The starting design is an 89-residue minibinder set against Ssu72, the eukaryotic phosphatase that acts on the C-terminal domain of RNA polymerase II.

Target sequence: MAHDPRLSSAGTATPNPPPPPPPPPPEPSTTGTGETQAAEPSAPAQSSDSFKLKFCTVCASNQNRSMEAHLRLSTAPSPFPVISFGTGSLVRLPGPSITQPNVYNFNTTSYSQMYDELLAKDERLYRNNGLLNMLDRNRNLKWGPERFQDWVPGMPRVDHVSKGDKGALGTEGGTVDVIITCEERCWDAVVDDLMNKGAALNRPVHVFNVDIRDNHEEALVGGKAILELATRLNDAATQERKIHGAEGWENGNGEARRSFDERVPEILASWQEKWPNLPALWTLAWL

Starting binder: PDRYLLVMAFYDDEDDDGRRRRFMALLVLRRDDDGDIDVDVDVYDLTDGSGRRYSLEYDADRGRFDDEPRELRRILRRLARFIRRLLRR

Structure prediction before any mutation:
């Protein structure tokens, strides 16, 4: 893998092949030699859109870009399980001037509290700059902004169901299959944090970045692009599970999972042809 | 036993004439047992459909590429900054 035997020397003219996607890094060995029992006719019911990959969206403050993507994924016609985070040290929102931002703590301050505070401070300002609408959207999805570095894979996110939080469905086991960040600094922070946590679950996770500027219009376009990427990834995973069976998948193992993991670079390349003005990154990491 | 980080990156760029250019970079970052850093980089020019490939050597001590073809200058400088960020960890 480190040496690319598939690539020719620079300067050799080769007409028109798309570049090959790189293979994923070797996975830890699996022990799954268990026979797959003959599928009963009742098995097909699971195959029609029932399977979903688990997603995680990340930006700096868990306010705009990650929450637009969260909304799109969780409210798609065939919804995806999704959790979301920020990677900053503090939540930062625009204030009356560039030198006077509104600052909040992750994990302990709700979107409703932020909404009520900004409404009380200056309703005209925060309605006109869109923050009240953004916070209202956010509080209808989950309780408040959460920090990626404080989440422990294998443990569920903070649960605020008694306070109207809707954000845990399908991710109750504390794992995700795909992380999508919205700028390179967030991607760097996520990859660094996963490495520091030491991959205790030994579960593959695909870490993407899609560069989305932090404004309302770009977040809307980015959310559409992220939903398309998620849909293509999920379709591929569903296909591989149908071909190879689902044994081992929930532990990050098995032939379907390995085949899916190997397809991810190709899926990103094909997706990028449709969104060529969105710079993107990918790596494979482990929870 | 070597540590690997495999990165696939897509870039959009504009040349001096204002023409849009697209690139894909494949990066393999390795740390051997001695702690030495090796970075292999392939860049594919996706702009004209040819898929032209450049195999490039990044010099970790200098923080830049050994050879910067003129048509890749901006992309390689962006990649060098990105690689330096990755290696500071």
């Amino acid at each position: 893998m480190a040496h690319d035997p598939r690539l020719s020397s620079a300067g050799t003219a080769t007409p028109n092949p798309p570049p090959p996607p790189p293979p994923p890094p070797p996975e830890p060995s699996t022990t799954g030699t268990g026979e797959t029992q003959a599928a009963e006719p009742s098995a097909p019911a699971q195959s029609s859109d029932s399977f979903k990959l688990k997603f995680c969206t990340v930006c700096a403050s868990n306010q705009n870009r990650s929450m637009e993507a969260h909304l799109r994924l969780s409210t798609a016609p065939s919804p995806f399980p999704v959790i979301s985070f920020g990677t900053g040290s503090l939540v930062r929102l625009p204030g009356p001037s560039i030198t006077q931002p509104n600052v909040y703590n992750f994990n302990t301050t709700s979107y409703s509290q932020m909404y009520d505070e900004l409404l009380a401070k200056d309703e005209r300002l925060y309605r006109n700059n869109g923050l009240l609408n953004m916070l209202d959207r956010n509080r209808n999805l989950k309780w408040g902004p959460e920090r990626f570095q404080d989440w422990v894979p294998g443990m569920p996110r903070v649960d605020h169901v008694s306070k109207g939080d809707k954000g845990a469905l399908g991710t109750e086991g504390g794992t995700v299959d795909v992380i999508i960040t919205c700028e390179e600094r967030c991607w760097d922070a996520v990859v660094d944090d996963l490495m520091n946590k030491g991959a205790a679950l030994n579960r593959p996770v695909h870490v993407f970045n899609v560069d989305i500027r932090d404004n309302h219009e770009e977040a809307l376009v980015g959310g559409k692009a992220i939903l398309e990427l998620a849909t293509r990834l999920n379709d591929a995973a569903t296909q591989e599970r149908k071909i190879h069976g689902a044994e081992g998948w929930e532990n990050g193992n098995g032939e379907a999972r390995r085949s899916f993991d190997e397809r991810v670079p190709e899926i990103l390349a094909s997706w990028q042809e449709k969104w060529p003005n969105l710079p993107a990154l990918w790596t494979l990491a482990w929870l | 036993p070597d540590r690997y980080l495999l990165v696939m990156a897509f870039y959009d760029d504009e040349d001096d004439d204002g023409r849009r250019r697209r690139f894909m970079a494949l990066l393999v970052l390795r740390r051997d047992d001695d702690g030495d850093i090796d970075v292999d980089v392939d860049v594919y020019d996706l702009t004209d459909g040819s898929g032209r490939r450049y195999s490039l050597e990044y010099d970790a001590d200098r923080g830049r590429f050994d050879d910067e073809p003129r048509e890749l200058r901006r992309i390689l400088r962006r990649l060098a900054r990105f690689i330096r960020r990755l290696l500071r960890r």

All structures and binding outcomes here come from computational prediction, not measurement.

The binder's first strand pairs with a target strand, with M8 and F10 making backbone hydrogen bonds to target W282 and A280. Their side chains lie against a target helix, M8 at P265 and F10 at L268, A269 and Q272. Binder L6 meets target W282 and a proline-rich loop, V7 rests on target W187, and second-strand R22 hydrogen-bonds to target Q272. On the binder's helix, F82 covers target W187 and L281, while R85 forms salt bridges with target E184 and D188.

Each mutant is built on the template, the best design so far, and compared with it.

## Mutant 1

V28→L, D42→L and L46→M rank lower than the template. None of these positions, in the second strand, third strand and a loop, starts with a steady target contact, and afterward only M46 grazes target E273. The binder shifts, adding contacts through M8 and R78 but giving up others, including F82 against target L281. The effect may be indirect, and the template stays.

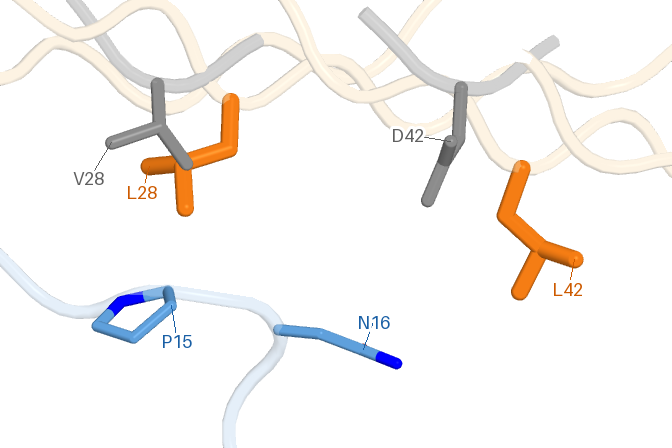
V28→L and D42→L near target P15 and N16, with old side chains gray, new ones orange and target residues blue. In every panel, a dashed line is a polar contact in that particular model; some don't hold up in repeat predictions, and the text doesn't count them.

## Mutant 2

A9→E, R85→D and R89→E bring a large predicted loss, and the binder can no longer be placed reliably. In the template, first-strand A9 brushes target A280 and L281, R85 pairs with target E184 and D188, and loop residue R89 lies against target D192. Acids replacing these arginines probably repel the acidic patch, although a charge beside the paired strands could also contribute.

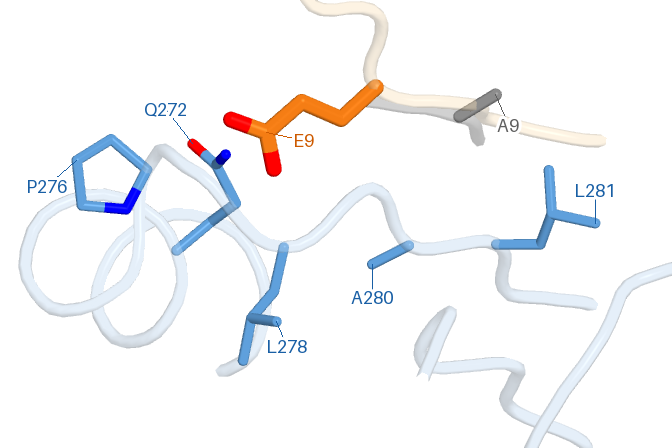
A9→E overlaid on the template's pose, near target A280 and L281.

## Mutant 3

With M8→Q, Y44→D and R85→V, predicted binding is sharply reduced. No dependable pose emerges. Glutamine puts a polar group where M8 meets target P265, aspartate replaces a third-strand ring that skims target P19, and valine cannot form the salt bridges of R85. Any of these could matter.

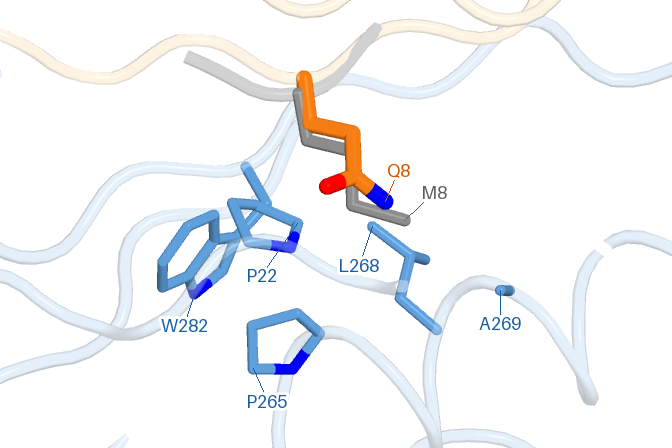
M8→Q overlaid on the template's pose, near target P265, L268 and W282.

## Mutant 4

The combination L6→V, F10→M and R22→K is far inferior by the score. Its placement is uncertain, though the substitutions look conservative. Valine has less reach toward target P22, P25 and W282, methionine lacks the ring that lies on the target helix, and lysine may not reproduce arginine's hydrogen bond to target Q272.

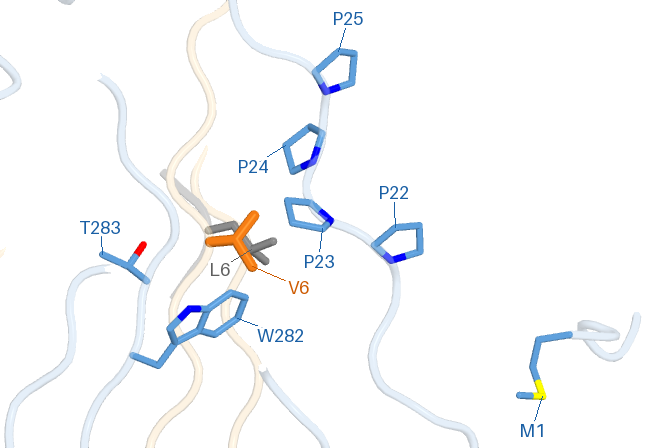
L6→V beside target P22, P25, W282 and T283.

## Mutant 5

R22→P, D42→A and Y44→L rank far lower, with no trustworthy pose. Of the original residues, only R22 holds the target firmly, at Q272 and P276. Proline removes that side chain and lacks the backbone NH used in strand pairing, so the binder's own sheet may suffer too.

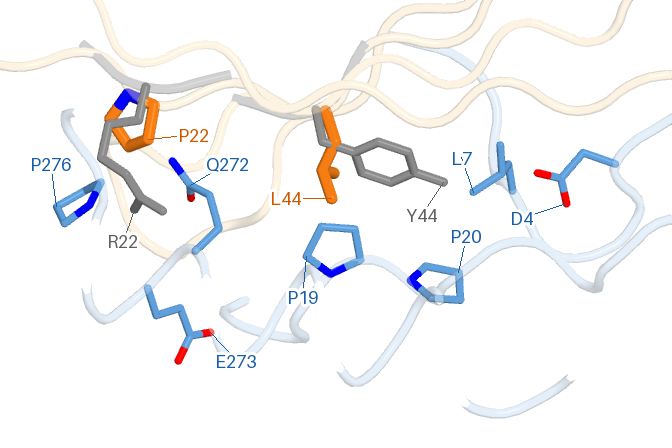
R22→P and Y44→L overlaid on the template's pose, near target P19, Q272 and P276.

## Mutant 6

Together, V7→A, M24→I and Y54→N are predicted to destabilize the complex severely. The pose is unresolved. Alanine offers less surface to target W187 than valine does. M24 and Y54, in the second and fourth strands, have no steady hold on the target, so any effect there may come through the binder's fold.

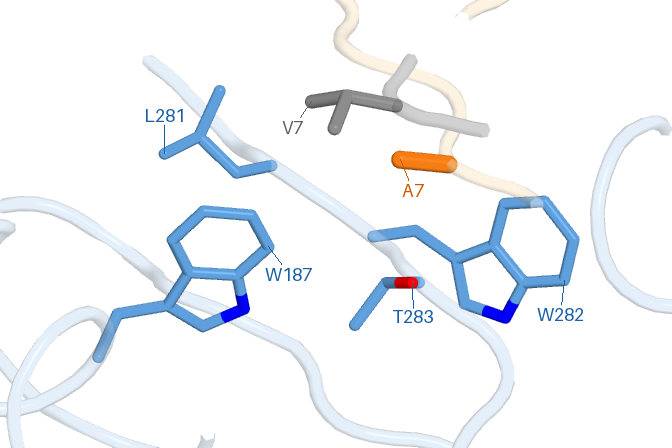
V7→A beside target W187 and L281.

## Mutant 7

Y4→W, R30→W and L46→Y give a large predicted loss. All three positions acquire contacts: loop W4 with target P18, second-strand W30 with target H3 and P5, and loop Y46 through a hydrogen bond to target Q272. Meanwhile the binder moves, and R22 lets go of target Q272 and P276. Packing on the target's probably flexible N-terminal stretch may be poor compensation.

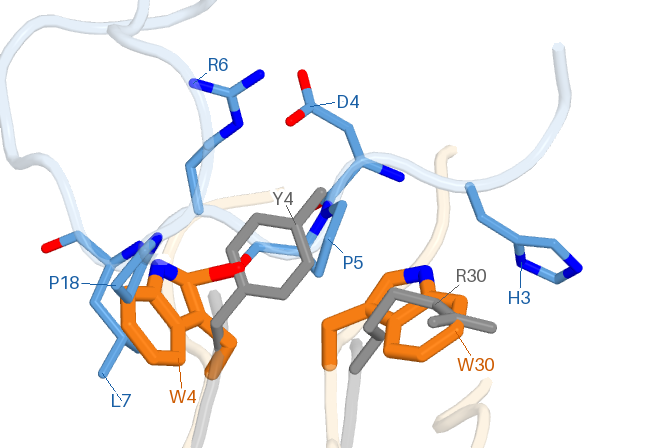
Y4→W and R30→W near target H3, P5 and P18, with the old binder overlaid on the new pose.

## Mutant 8

For M8→I, F10→M and D42→G, predicted binding is greatly reduced, and no reliable placement is found. Both first-strand side chains facing the target helix from P265 to Q272 change shape, while glycine may loosen the third strand. F10→M also appears in mutant 4, but neither case isolates it.

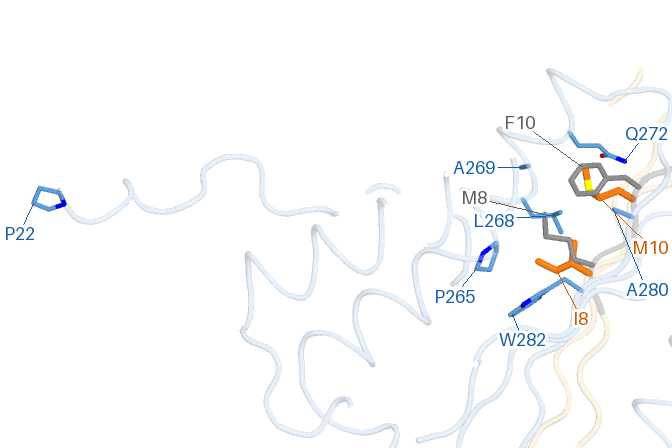
M8→I and F10→M near target P265, L268, A269 and Q272.

## Mutant 9

Y4→M, D42→M and G51→F leave predicted binding essentially unchanged. These loop and strand positions have no steady target contact before or after. A shift brings binder R74 and R78 to target E184, while L5, L6 and F82 each lose some packing. The changes may offset one another, and the starting design remains the template.

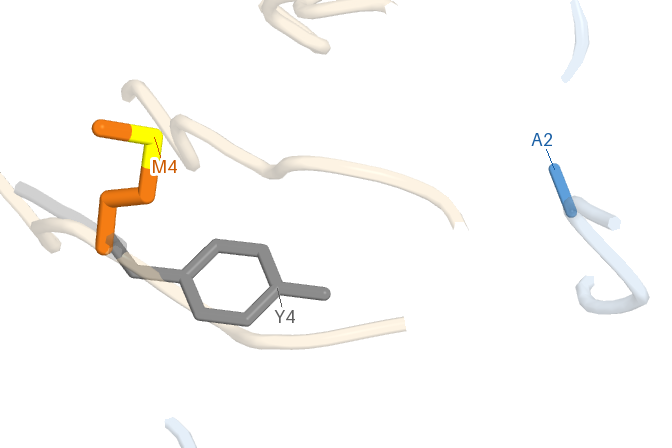
Y4→M shown with target A2.

## Mutant 10

F10→L, M24→Q and L26→K prove far inferior by the score. The binder has no well-defined pose. Leucine offers less surface than F10 to target L268, A269 and Q272. The other substitutions remove no steady contact, but make the second strand more polar near the target's proline-rich loop.

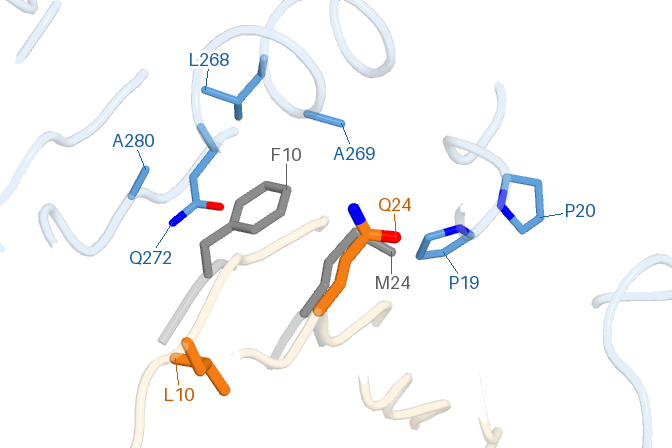
F10→L and M24→Q overlaid on the template's pose, near target P19, P20, L268 and Q272.

## Mutant 11

V7→I, R21→H and S55→E produce a large predicted gain. I7 keeps the contact with target W187, and its extra carbon may fit the indole more closely. Strand positions 21 and 55 still make no steady target contact. As the binder shifts, L6 trades target P22 for P20, M8 reaches target W282 and R78 meets target E184, while L5 and F82 lose some packing. Much of this also happens in mutant 1, so the contacts do not fully explain the gain. All three substitutions enter the template.

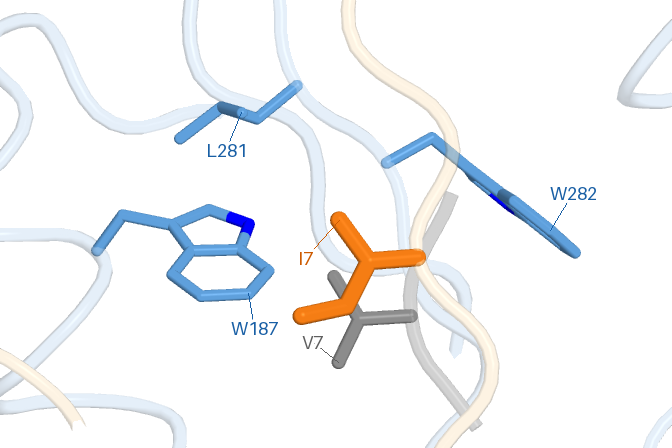
V7→I beside target W187, L281 and W282, with the old binder overlaid on the new pose.

## Mutant 12

L5→Y, R22→M and R85→K rank far below the new template. First-strand Y5 packs against target M195 and W286, where leucine made only glancing contacts nearby. However, M22 loses the hydrogen bond to target Q272, and K85 drops the salt bridge that R85 now makes with target D192. Positive charge alone may not replace arginine's reach and broad tip.

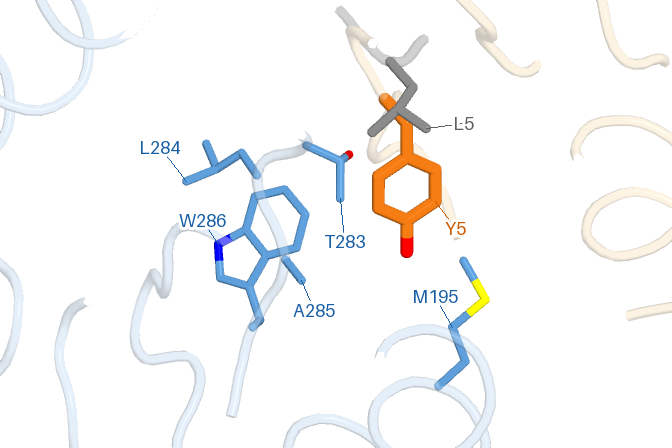
L5→Y near target M195 and W286, with the old binder overlaid on the new pose.

## Mutant 13

P1→F, F10→L and R85→I are predicted to destabilize the complex greatly. Position 1 stays out of the interface. L10 keeps the backbone hydrogen bond to target A280 but no longer packs against it. I85 touches target D192 without a salt bridge and loses target D188 and A189. Thinner contact at both sites plausibly explains the loss.

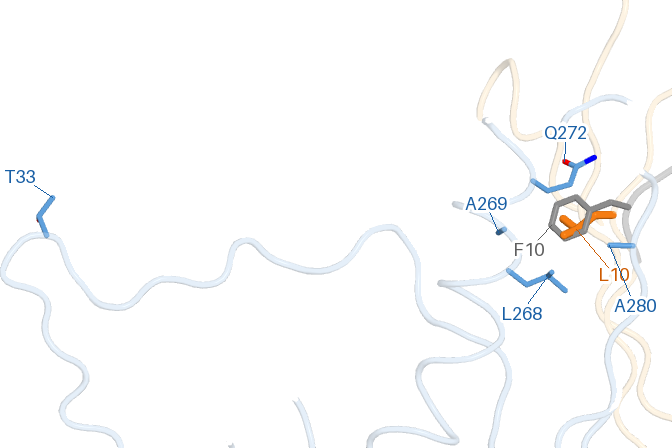
F10→L beside target L268, A269, Q272 and A280.

## Mutant 14

With L5→M, L26→F and L46→R, predicted binding is improved. M5 turns glancing contacts into packing on target M195. Second-strand F26 lies on target P19 and P20, whereas leucine only brushed target P23, and aromatic faces generally suit proline rings. In the shifted pose, loop residue R46 takes over the hydrogen bond to target Q272 from R22. Their separate contributions are unknown, and all three are carried forward.

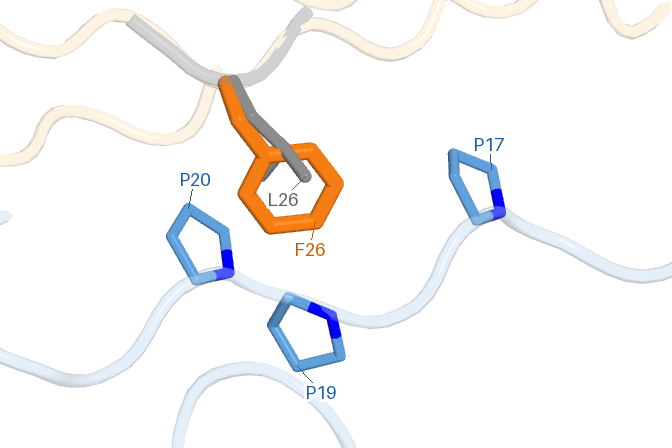
L26→F near target P17, P19 and P20, with the old binder overlaid on the new pose.

## The final design and what the target favors

Mutant 14 is the best overall and ranks far higher than the start. It carries L5→M, V7→I, R21→H, L26→F, L46→R and S55→E.

Final binder: PDRYMLIMAFYDDEDDDGRRHRFMAFLVLRRDDDGDIDVDVDVYDRTDGSGRRYELEYDADRGRFDDEPRELRRILRRLARFIRRLLRR

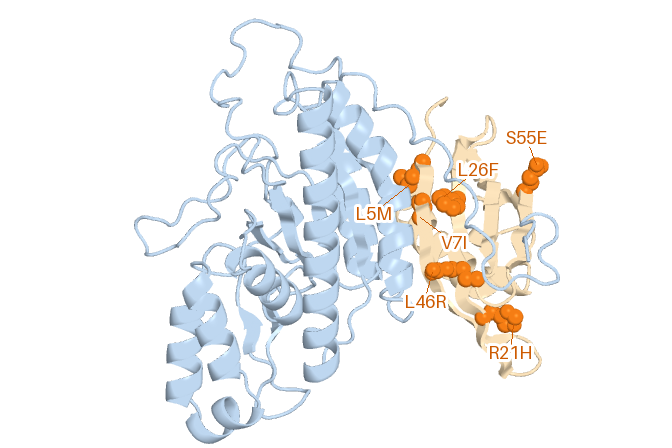
The final complex, with the target pale blue, the binder pale orange and side chains that differ from the start as orange spheres.

The predictions favor a hydrophobic binder strand paired with target A280 to T283. In it, M5 meets target M195, I7 meets W187, L6 and M8 meet W282, and the F10 ring lies on the target helix. Binder M24, F26 and Y44 present nonpolar surface to the target's prolines, and an arginine at 22 or 46 hydrogen-bonds to target Q272. On the binder's helix, F82 and L86 add packing, while R78, R81 and R85 face the acidic patch of target E184, D188 and D192.

The predictions disfavor mutants that shrink or add polarity to the first strand's side chains, replace F10, R22 or R85, or put acids opposite that patch. Extra contacts with the target's N-terminus do not ensure a gain. Because the substitutions come in groups, each of these preferences is an inference.